Shaping a minibinder against a DUF1851 protein

The target is a bacterial DUF1851 domain-containing protein, possibly just one domain of it. The binding site is an exposed strand edge and the surface around it.

Target sequence: METIFSDFIKHETVDDDIILKYKDKLPEELIETWKKYGFGTFVNDFLKVINPDDYLEILERSYLRYEQAIPIFTTAMGDIIVWEKDKYVNLLNFRKGYVNVVSSGFEFFFDDLKDNDFMNDELRWQPYPEAISKYSAPNYDECFGYTPLLGLGGAEKVENLKKVKLKEHILIITEFMGPVQ

The 75-residue starting binder: NLKLDAELPMGSVEELYRRVRRAYESFRASGADSVNLDLRYTNEDGRRFHLVETVRPDTSFEELMEKLFYFFGIP

Co-folded model of the target and the binder:
């Protein structure tokens, strides 16, 4: 079986100083992923391995428990995934304003990405395959965002998705709906 | 797969505990693979929280409550 990294597209090599900063704060398996693949996209451009430092500001503005959390991925549907309290993988669902606890520990996270039920039930990716079929994948700093926002009564339909800058979209949601908590 | 989808009374830690315990005990007794929690909790200051989690048999009730207290800001 091919690894879930077989379609990885590197956007940036991870500097040694970033690895040193995070090696004792993040799961070893994630640090090894940084070393082998870098920051970039995988799983049909759905998941994005990000430099946590680039997302600390947006996390502080948009997530109540930001002090306990390290942003480690984003999704093409506008989520931020965090490593929280040195224990939890949590998905911040800005679309609907909740925290999803995806797992305790990181041990099985990459293997679980091979499981379609995991992708649907924990990562909430259901609209994405249809969306990329219609619109192609968003860029590394982009996501699909609902317009109008779901929290303002917008219909949850793929036809209402647009490619938007992820950080700007999260800030707009946060302005209207408050931070995820 | 079982489900607890609940809006909890403002500031009622005891009601949170009772409802989650009941759902957890039912889950364990049923032999189900998991229970999905979709919880909305309003604390004493009026701050609203929304947590979603799928709980599996390897999570003890004590671990679950510790997690919920952390996310809901309960000391």
């Amino acid at each position: 079986m091919e690894t879930i990294f077989s379609d990885f597209i590197k956007h940036e090599t991870v500097d040694d100083d970033i690895i040193l900063k995070y090696k004792d704060k993040l799961p070893e398996e994630l640090i090894e992923t940084w070393k082998k693949y870098g920051f970039g996209t995988f799983v049909n451009d759905f998941l994005k391995v990000i430099n946590p430092d680039d997302y600390l500001e947006i996390l502080e503005r948009s997530y109540l428990r930001y002090e306990q959390a390290i942003p480690i991925f984003t999704t093409a549907m506008g989520d931020i995934i965090v490593w929280e309290k040195d224990k939890y993988v949590n998905l911040l669902n800005f679309r609907k304003g909740y925290v999803n606890v995806v797992s305790s520990g990181f041990e099985f996270f990459f293997d679980d990405l091979k499981d379609n039920d995991f992708m649907n039930d924990e990562l909430r990716w259901q609209p994405y395959p249809e969306a990329i079929s219609k619109y192609s994948a968003p860029n590394y700093d982009e996501c699909f965002g609902y317009t109008p926002l779901l929290g303002l009564g917008g219909a949850e339909k793929v036809e209402n998705l647009k490619k938007v800058k992820l950080k700007e979209h999260i800030l707009i949601i946060t302005e209207f709906m408050g931070p995820v908590q | 797969n079982l489900k607890l989808d609940a809006e909890l009374p403002m500031g009622s830690v005891e009601e949170l505990y009772r409802r989650v315990r009941r759902a957890y005990e039912s889950f364990r007794a049923s032999g189900a693979d998991s229970v999905n929690l979709d919880l909305r909790y309003t604390n004493e200051d009026g701050r609203r929280f929304h947590l979603v989690e799928t709980v599996r048999p390897d999570t003890s009730f004590e671990e679950l409550m510790e997690k919920l207290f952390y996310f809901f800001g309960i000391p």

The binder's third strand pairs with the target's, as His50 and Val52 form backbone hydrogen bonds to target Val99, Val101 and Gln181. Its second helix sets Lys67, Tyr70 and Phe71 against the patch around target Arg65 and Tyr88. All structures and binding changes here are computed, not measured. Each mutant is made from, and compared with, the best design so far, called the working design.

Q: How would you describe the impact of T54W+F71H on binding?

A: Positive, by prediction. On the binder's helix, His71 keeps Phe71's contacts with target Tyr88 and Val101, and its polar ring adds a hydrogen bond to Asn90. On its strand, Trp54 trades a hydrogen bond to target Glu122 for one to Asp121's backbone and rests against both. Either swap could be responsible, and both carry forward.

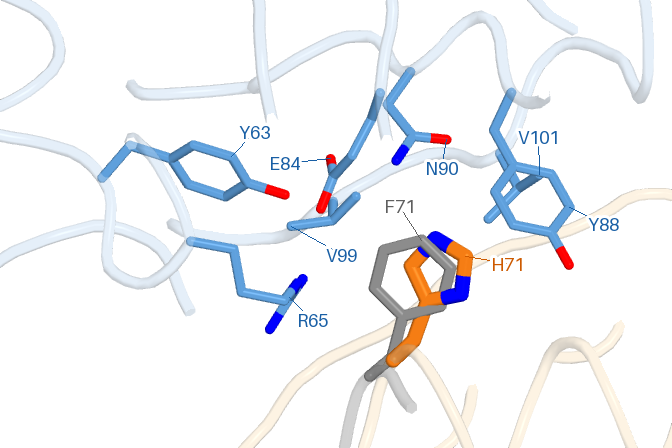
F71H near target Arg65, Tyr88 and Asn90, with the old side chain gray, the new one orange and target residues blue. Each close-up shows one of several predicted models, with close polar atoms joined by dashes; a bond that most other predictions lack is treated as absent in the text.

Q: Does K67I+H71F leave the target bound more firmly than the working design does?

A: No, less firmly, as modelled. Binder Ile67 touches target Tyr88 and Val101 as lysine did, but phenylalanine cannot supply the hydrogen bond to target Asn90. That suggests His71 is useful, though the swaps are not separated.

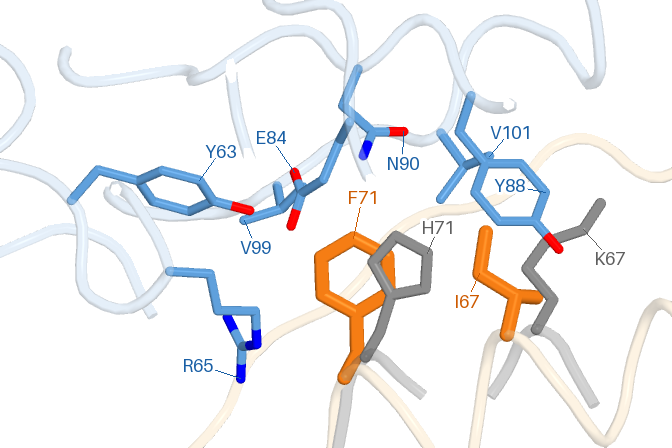
K67I+H71F near target Tyr88, Asn90 and Val101.

Q: Does the E44P+W54T mutant represent an improvement in binding?

A: Yes, a predicted improvement, and both swaps stay. Binder Thr54 regains its hydrogen bond to target Glu122, while salt bridges appear from binder Lys3 to target Asp117 and Asp121, and from binder Arg56 to Glu122. Removing the bulky tryptophan may let these charges meet. Pro44 has no lasting contact with the target but might stiffen its binder loop.

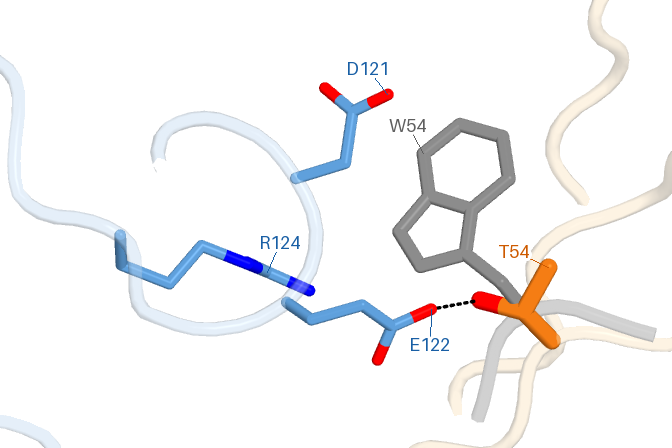
W54T beside target Asp121, Glu122 and Arg124.

Q: What impact does H50L+H71M have on binding?

A: Strongly negative, by prediction, with no reliable placement of the binder. Its His50 lay against target Tyr98, and its His71 bonded to target Asn90. Losing these polar rings plausibly costs both fit and hydrogen bonding.

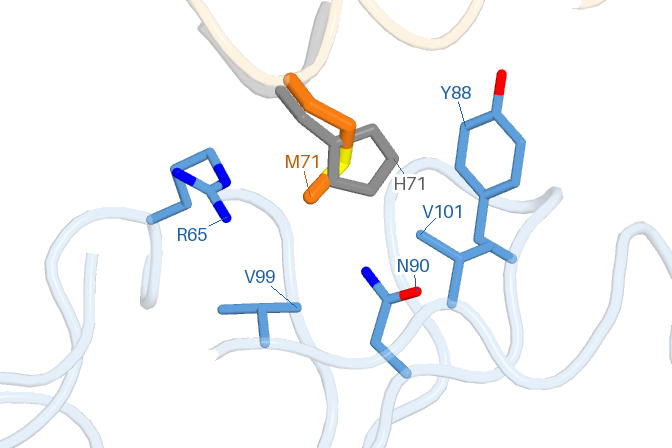
H71M overlaid on the earlier pose, near target Tyr88 and Asn90.

Q: Is the target held more firmly with E53T+S60T?

A: Yes, more firmly, as computed, and this becomes the working design. Binder Glu53 only grazed target Asn100 and Val101, whereas Thr53 settles against Val101. Threonine's branched shape also suits a strand. Thr60, in a binder loop, makes no persistent contact, although it could still contribute.

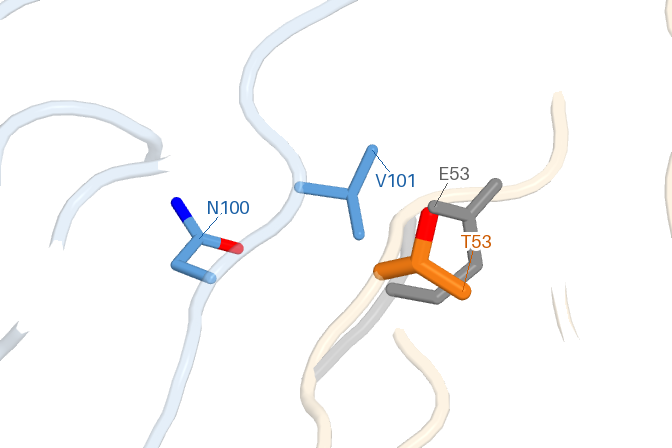
E53T beside target Asn100 and Val101.

Q: Is F49Y+T59M an improvement?

A: No, a predicted regression. Tyr49 on the binder's strand meets target Leu64 and Gln181 as phenylalanine did, and loop residue 59 still has no regular partner. Binder His71 loses its packing against target Arg65, but the contacts leave the cause unclear.

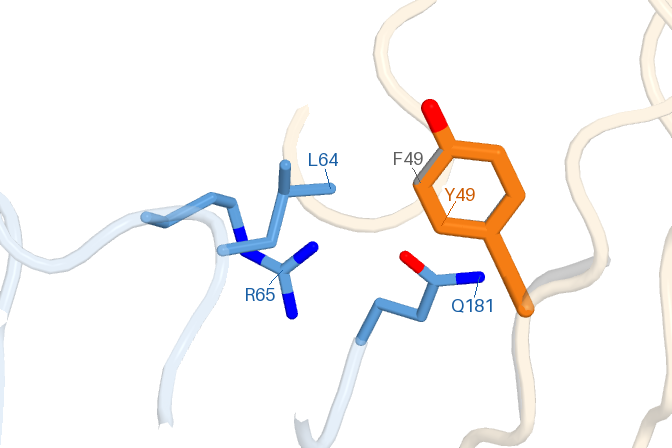
F49Y beside target Leu64, Arg65 and Gln181.

Q: How would you describe the effect of K3H+T54S?

A: Negative, the prediction says. Binder Ser54 keeps the hydrogen bond to target Glu122, but the salt bridges from binder positions 3 and 56 disappear. Histidine, shorter than lysine and mostly neutral, probably serves this acidic patch poorly from the first strand.

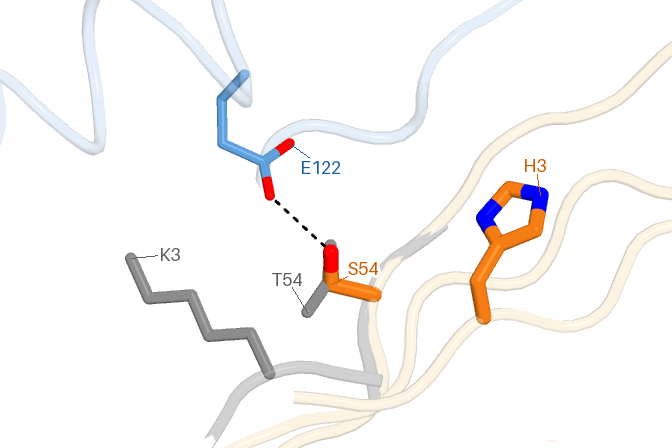
K3H+T54S with target Glu122, the old binder overlaid on the new pose.

Q: Does T54Y+H71Q tighten the hold on the target?

A: No, the predicted hold is far weaker, and the mutant's placement is uncertain. The replaced side chains hydrogen-bonded to target Glu122 and Asn90. Tyrosine may crowd the acidic patch, while glutamine lacks histidine's flat ring for packing.

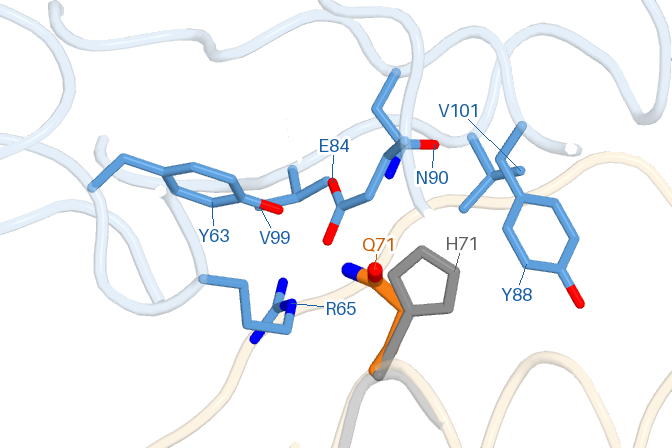
H71Q overlaid on the earlier pose, near target Arg65, Tyr88 and Asn90.

Q: Does R47L+Y70K improve binding?

A: No, a large regression is predicted, without a dependable bound structure. Binder Arg47 hydrogen-bonded to target Gln181, which leucine's side chain cannot do. Binder Tyr70 bonded to target Glu84 and nestled among Arg65, Gln68, Lys85 and Tyr88, where another positive charge may be unwelcome.

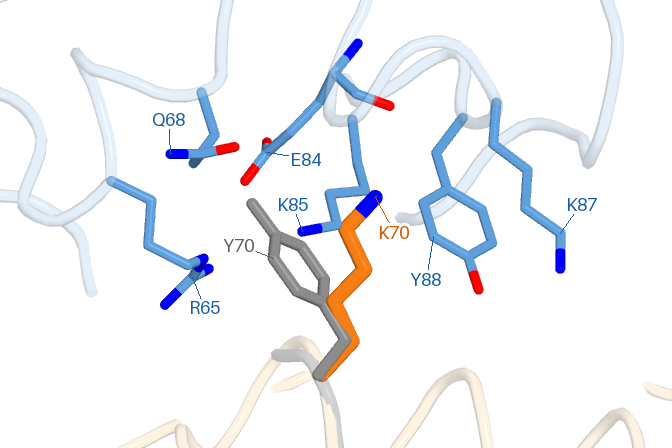
Y70K overlaid on the earlier pose, among target Arg65, Glu84, Lys85 and Tyr88.

Q: What is the impact of N36Q+V52I?

A: Negligible, as modelled, so neither swap is kept. Binder Ile52 preserves the strand pairing and the packing against target Tyr98 and Asn100. Gln36, on the binder's second strand, still bonds to target Arg124 and also reaches Asp121's backbone. Binder His71 loses packing against target Arg65, perhaps offsetting that gain.

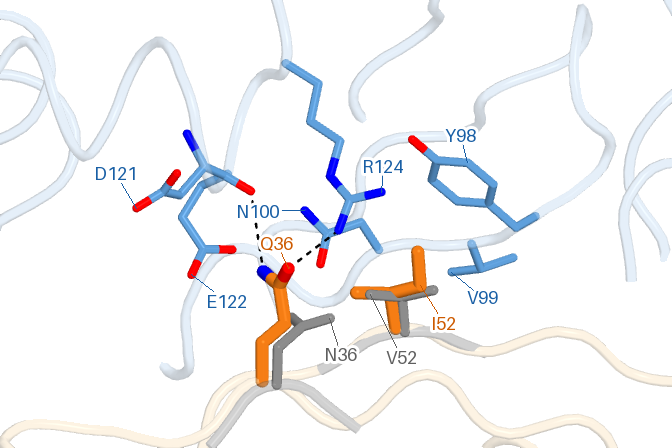
N36Q+V52I near target Tyr98, Asn100, Asp121 and Arg124.

Q: Does F49T+T53N leave the target more firmly bound?

A: No, far less firmly by prediction, and no trustworthy arrangement emerges. Binder Phe49 covered target Leu64 and Gln181, and binder Thr53 met target Val101. A smaller residue at the first position and a more polar one at the second may strip away nonpolar contact.

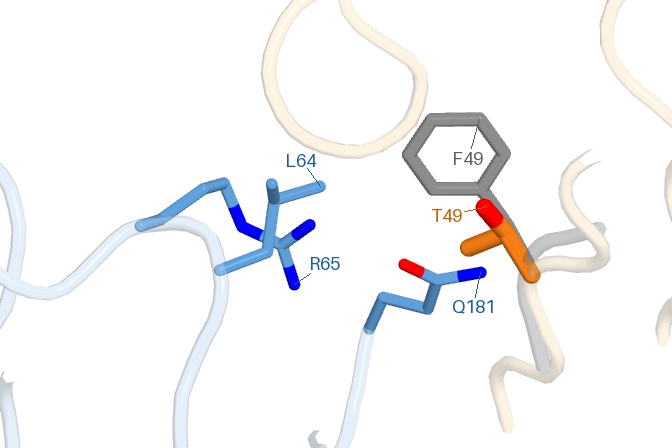
F49T overlaid on the earlier pose, beside target Leu64 and Gln181.

Q: Would you call R48E+E66G an improvement?

A: No, it is a large computed regression, and the binder shifts. Its strand residue 48 loses a backbone hydrogen bond to target Gln181, and its helix loses Glu66's salt bridge to target Lys87. Glycine may also loosen the helix, whose Tyr70 and His71 both shed some packing.

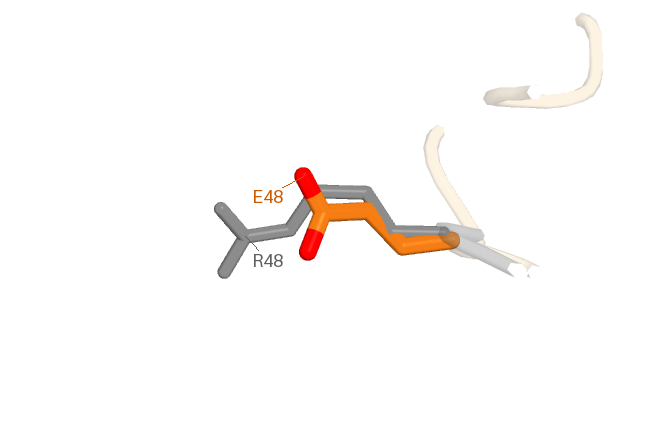
R48E with the old binder overlaid on the new pose and no target residue near enough to draw.

Q: How does V52L+H71Q affect binding?

A: Very negatively, by prediction, leaving the new contacts uncertain. Leucine favors strands less than valine and might disturb the pairing with target Val99 and Val101. Both mutants carrying binder Gln71 fare badly, which casts suspicion on it without isolating it.

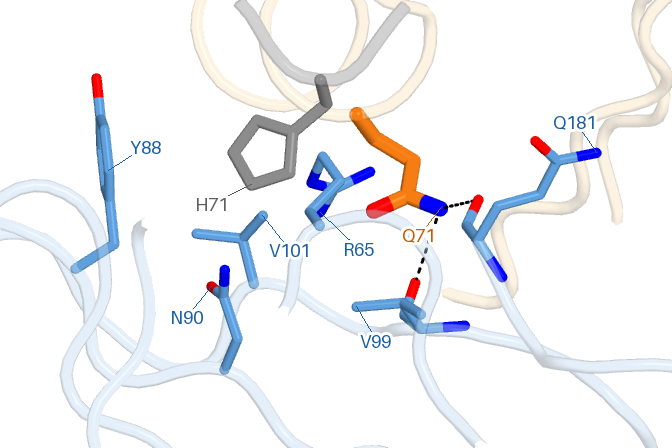
H71Q near target Arg65, Tyr88, Asn90 and Val101.

Q: Is the grip firmer with R47Y+F49L?

A: No, it is expected to be far looser, and the binder cannot be placed with confidence. Its Arg47 and Phe49 both leaned on target Leu64 and Gln181. Tyrosine may not reproduce arginine's hydrogen bond, and leucine offers less surface than phenylalanine.

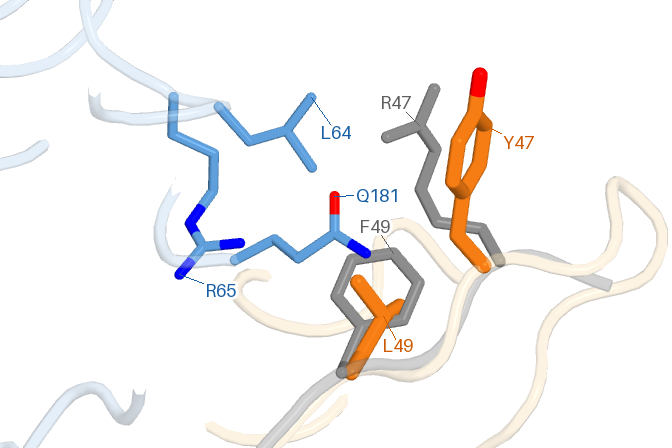
R47Y+F49L overlaid on the earlier pose, beside target Leu64 and Gln181.

Q: Does T53I+K67Q represent an improvement?

A: No, a large predicted regression. Binder Ile53 still touches target Val101, but binder Gln67 gives up that residue and keeps only target Tyr88. The neighboring salt bridge from binder Glu66 to target Lys87 also goes. Lysine's longer nonpolar stem may help seat the helix.

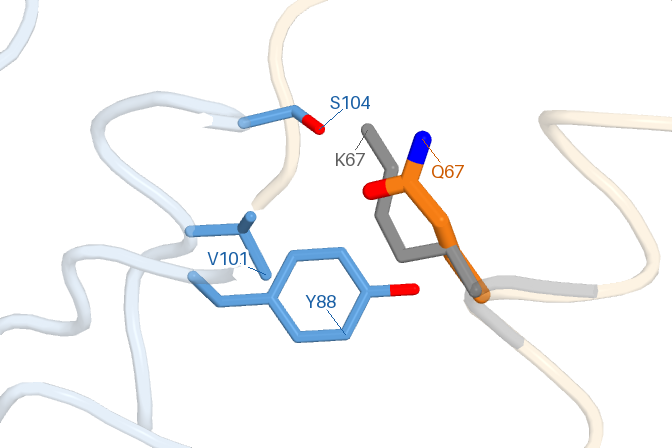
K67Q beside target Tyr88, Val101 and Ser104.

Q: How would you describe the impact of L51F+T54I?

A: Strongly negative, as computed, with no convincing bound arrangement. Binder Leu51 fitted against target Val99 and Val101, where phenylalanine may be too bulky. Isoleucine lacks the hydroxyl that threonine offered target Glu122.

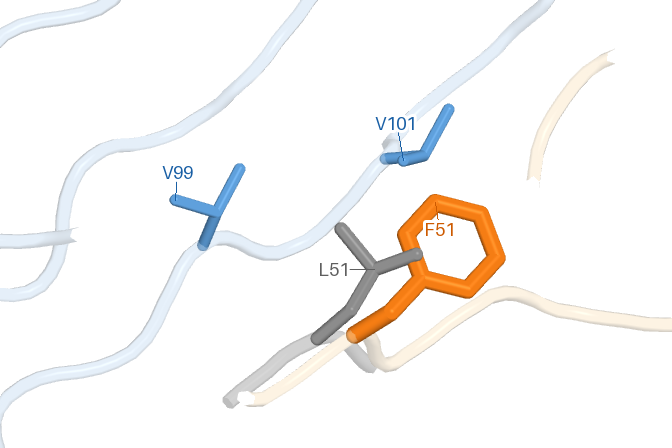
L51F overlaid on the earlier pose, beside target Val99 and Val101.

Q: Does R18S+H71N hold the target more firmly?

A: No, far less firmly, as modelled. Binder Asn71 hydrogen-bonds to target Arg65 and Asn90 but loses histidine's packing against Arg65, Tyr88 and Val101. Binder Thr53 and Tyr70 lose some packing too, while position 18, on the first helix, has no stable contact either way. Hydrogen bonds alone seem insufficient at position 71.

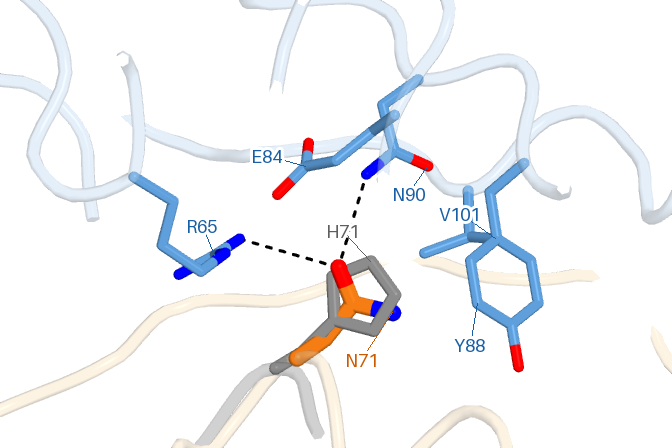
H71N near target Arg65, Tyr88, Asn90 and Val101.

The best design overall carries E44P+E53T+S60T+F71H and is predicted to bind far better than the start.

Its sequence: NLKLDAELPMGSVEELYRRVRRAYESFRASGADSVNLDLRYTNPDGRRFHLVTTVRPDTTFEELMEKLFYHFGIP

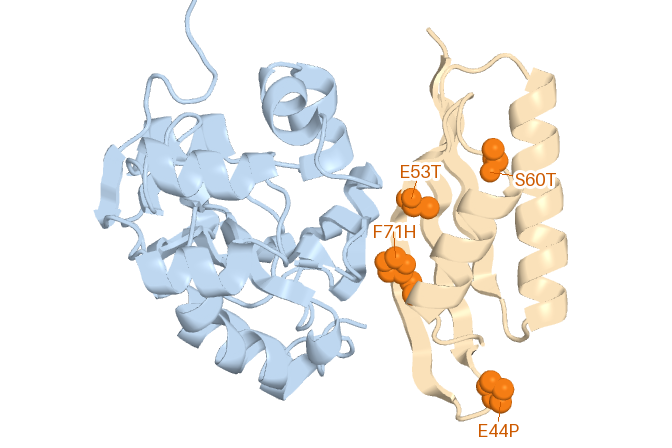
The final complex, with the target pale blue, the binder pale orange and side chains that differ from the start as orange spheres.

What does this target want? The predictions favor a binder strand paired through His50 and Val52, with moderately sized Leu51 and Thr53 against the target's valines, and Arg47 and Phe49 over target Leu64 and Gln181. At the target's acidic patch, they favor a small hydrogen-bond donor, Thr54, supported by positive Lys3 and Arg56.

On the binder's helix, they favor acidic Glu66 facing target Lys87, long Lys67, aromatic Tyr70, and His71, whose ring both packs and bonds to target Asn90. Because the swaps come in pairs, individual warnings remain inferences: avoid losing the rings at binder positions 49, 50, 70 and 71, crowding the paired strand, or removing the charges that form salt bridges.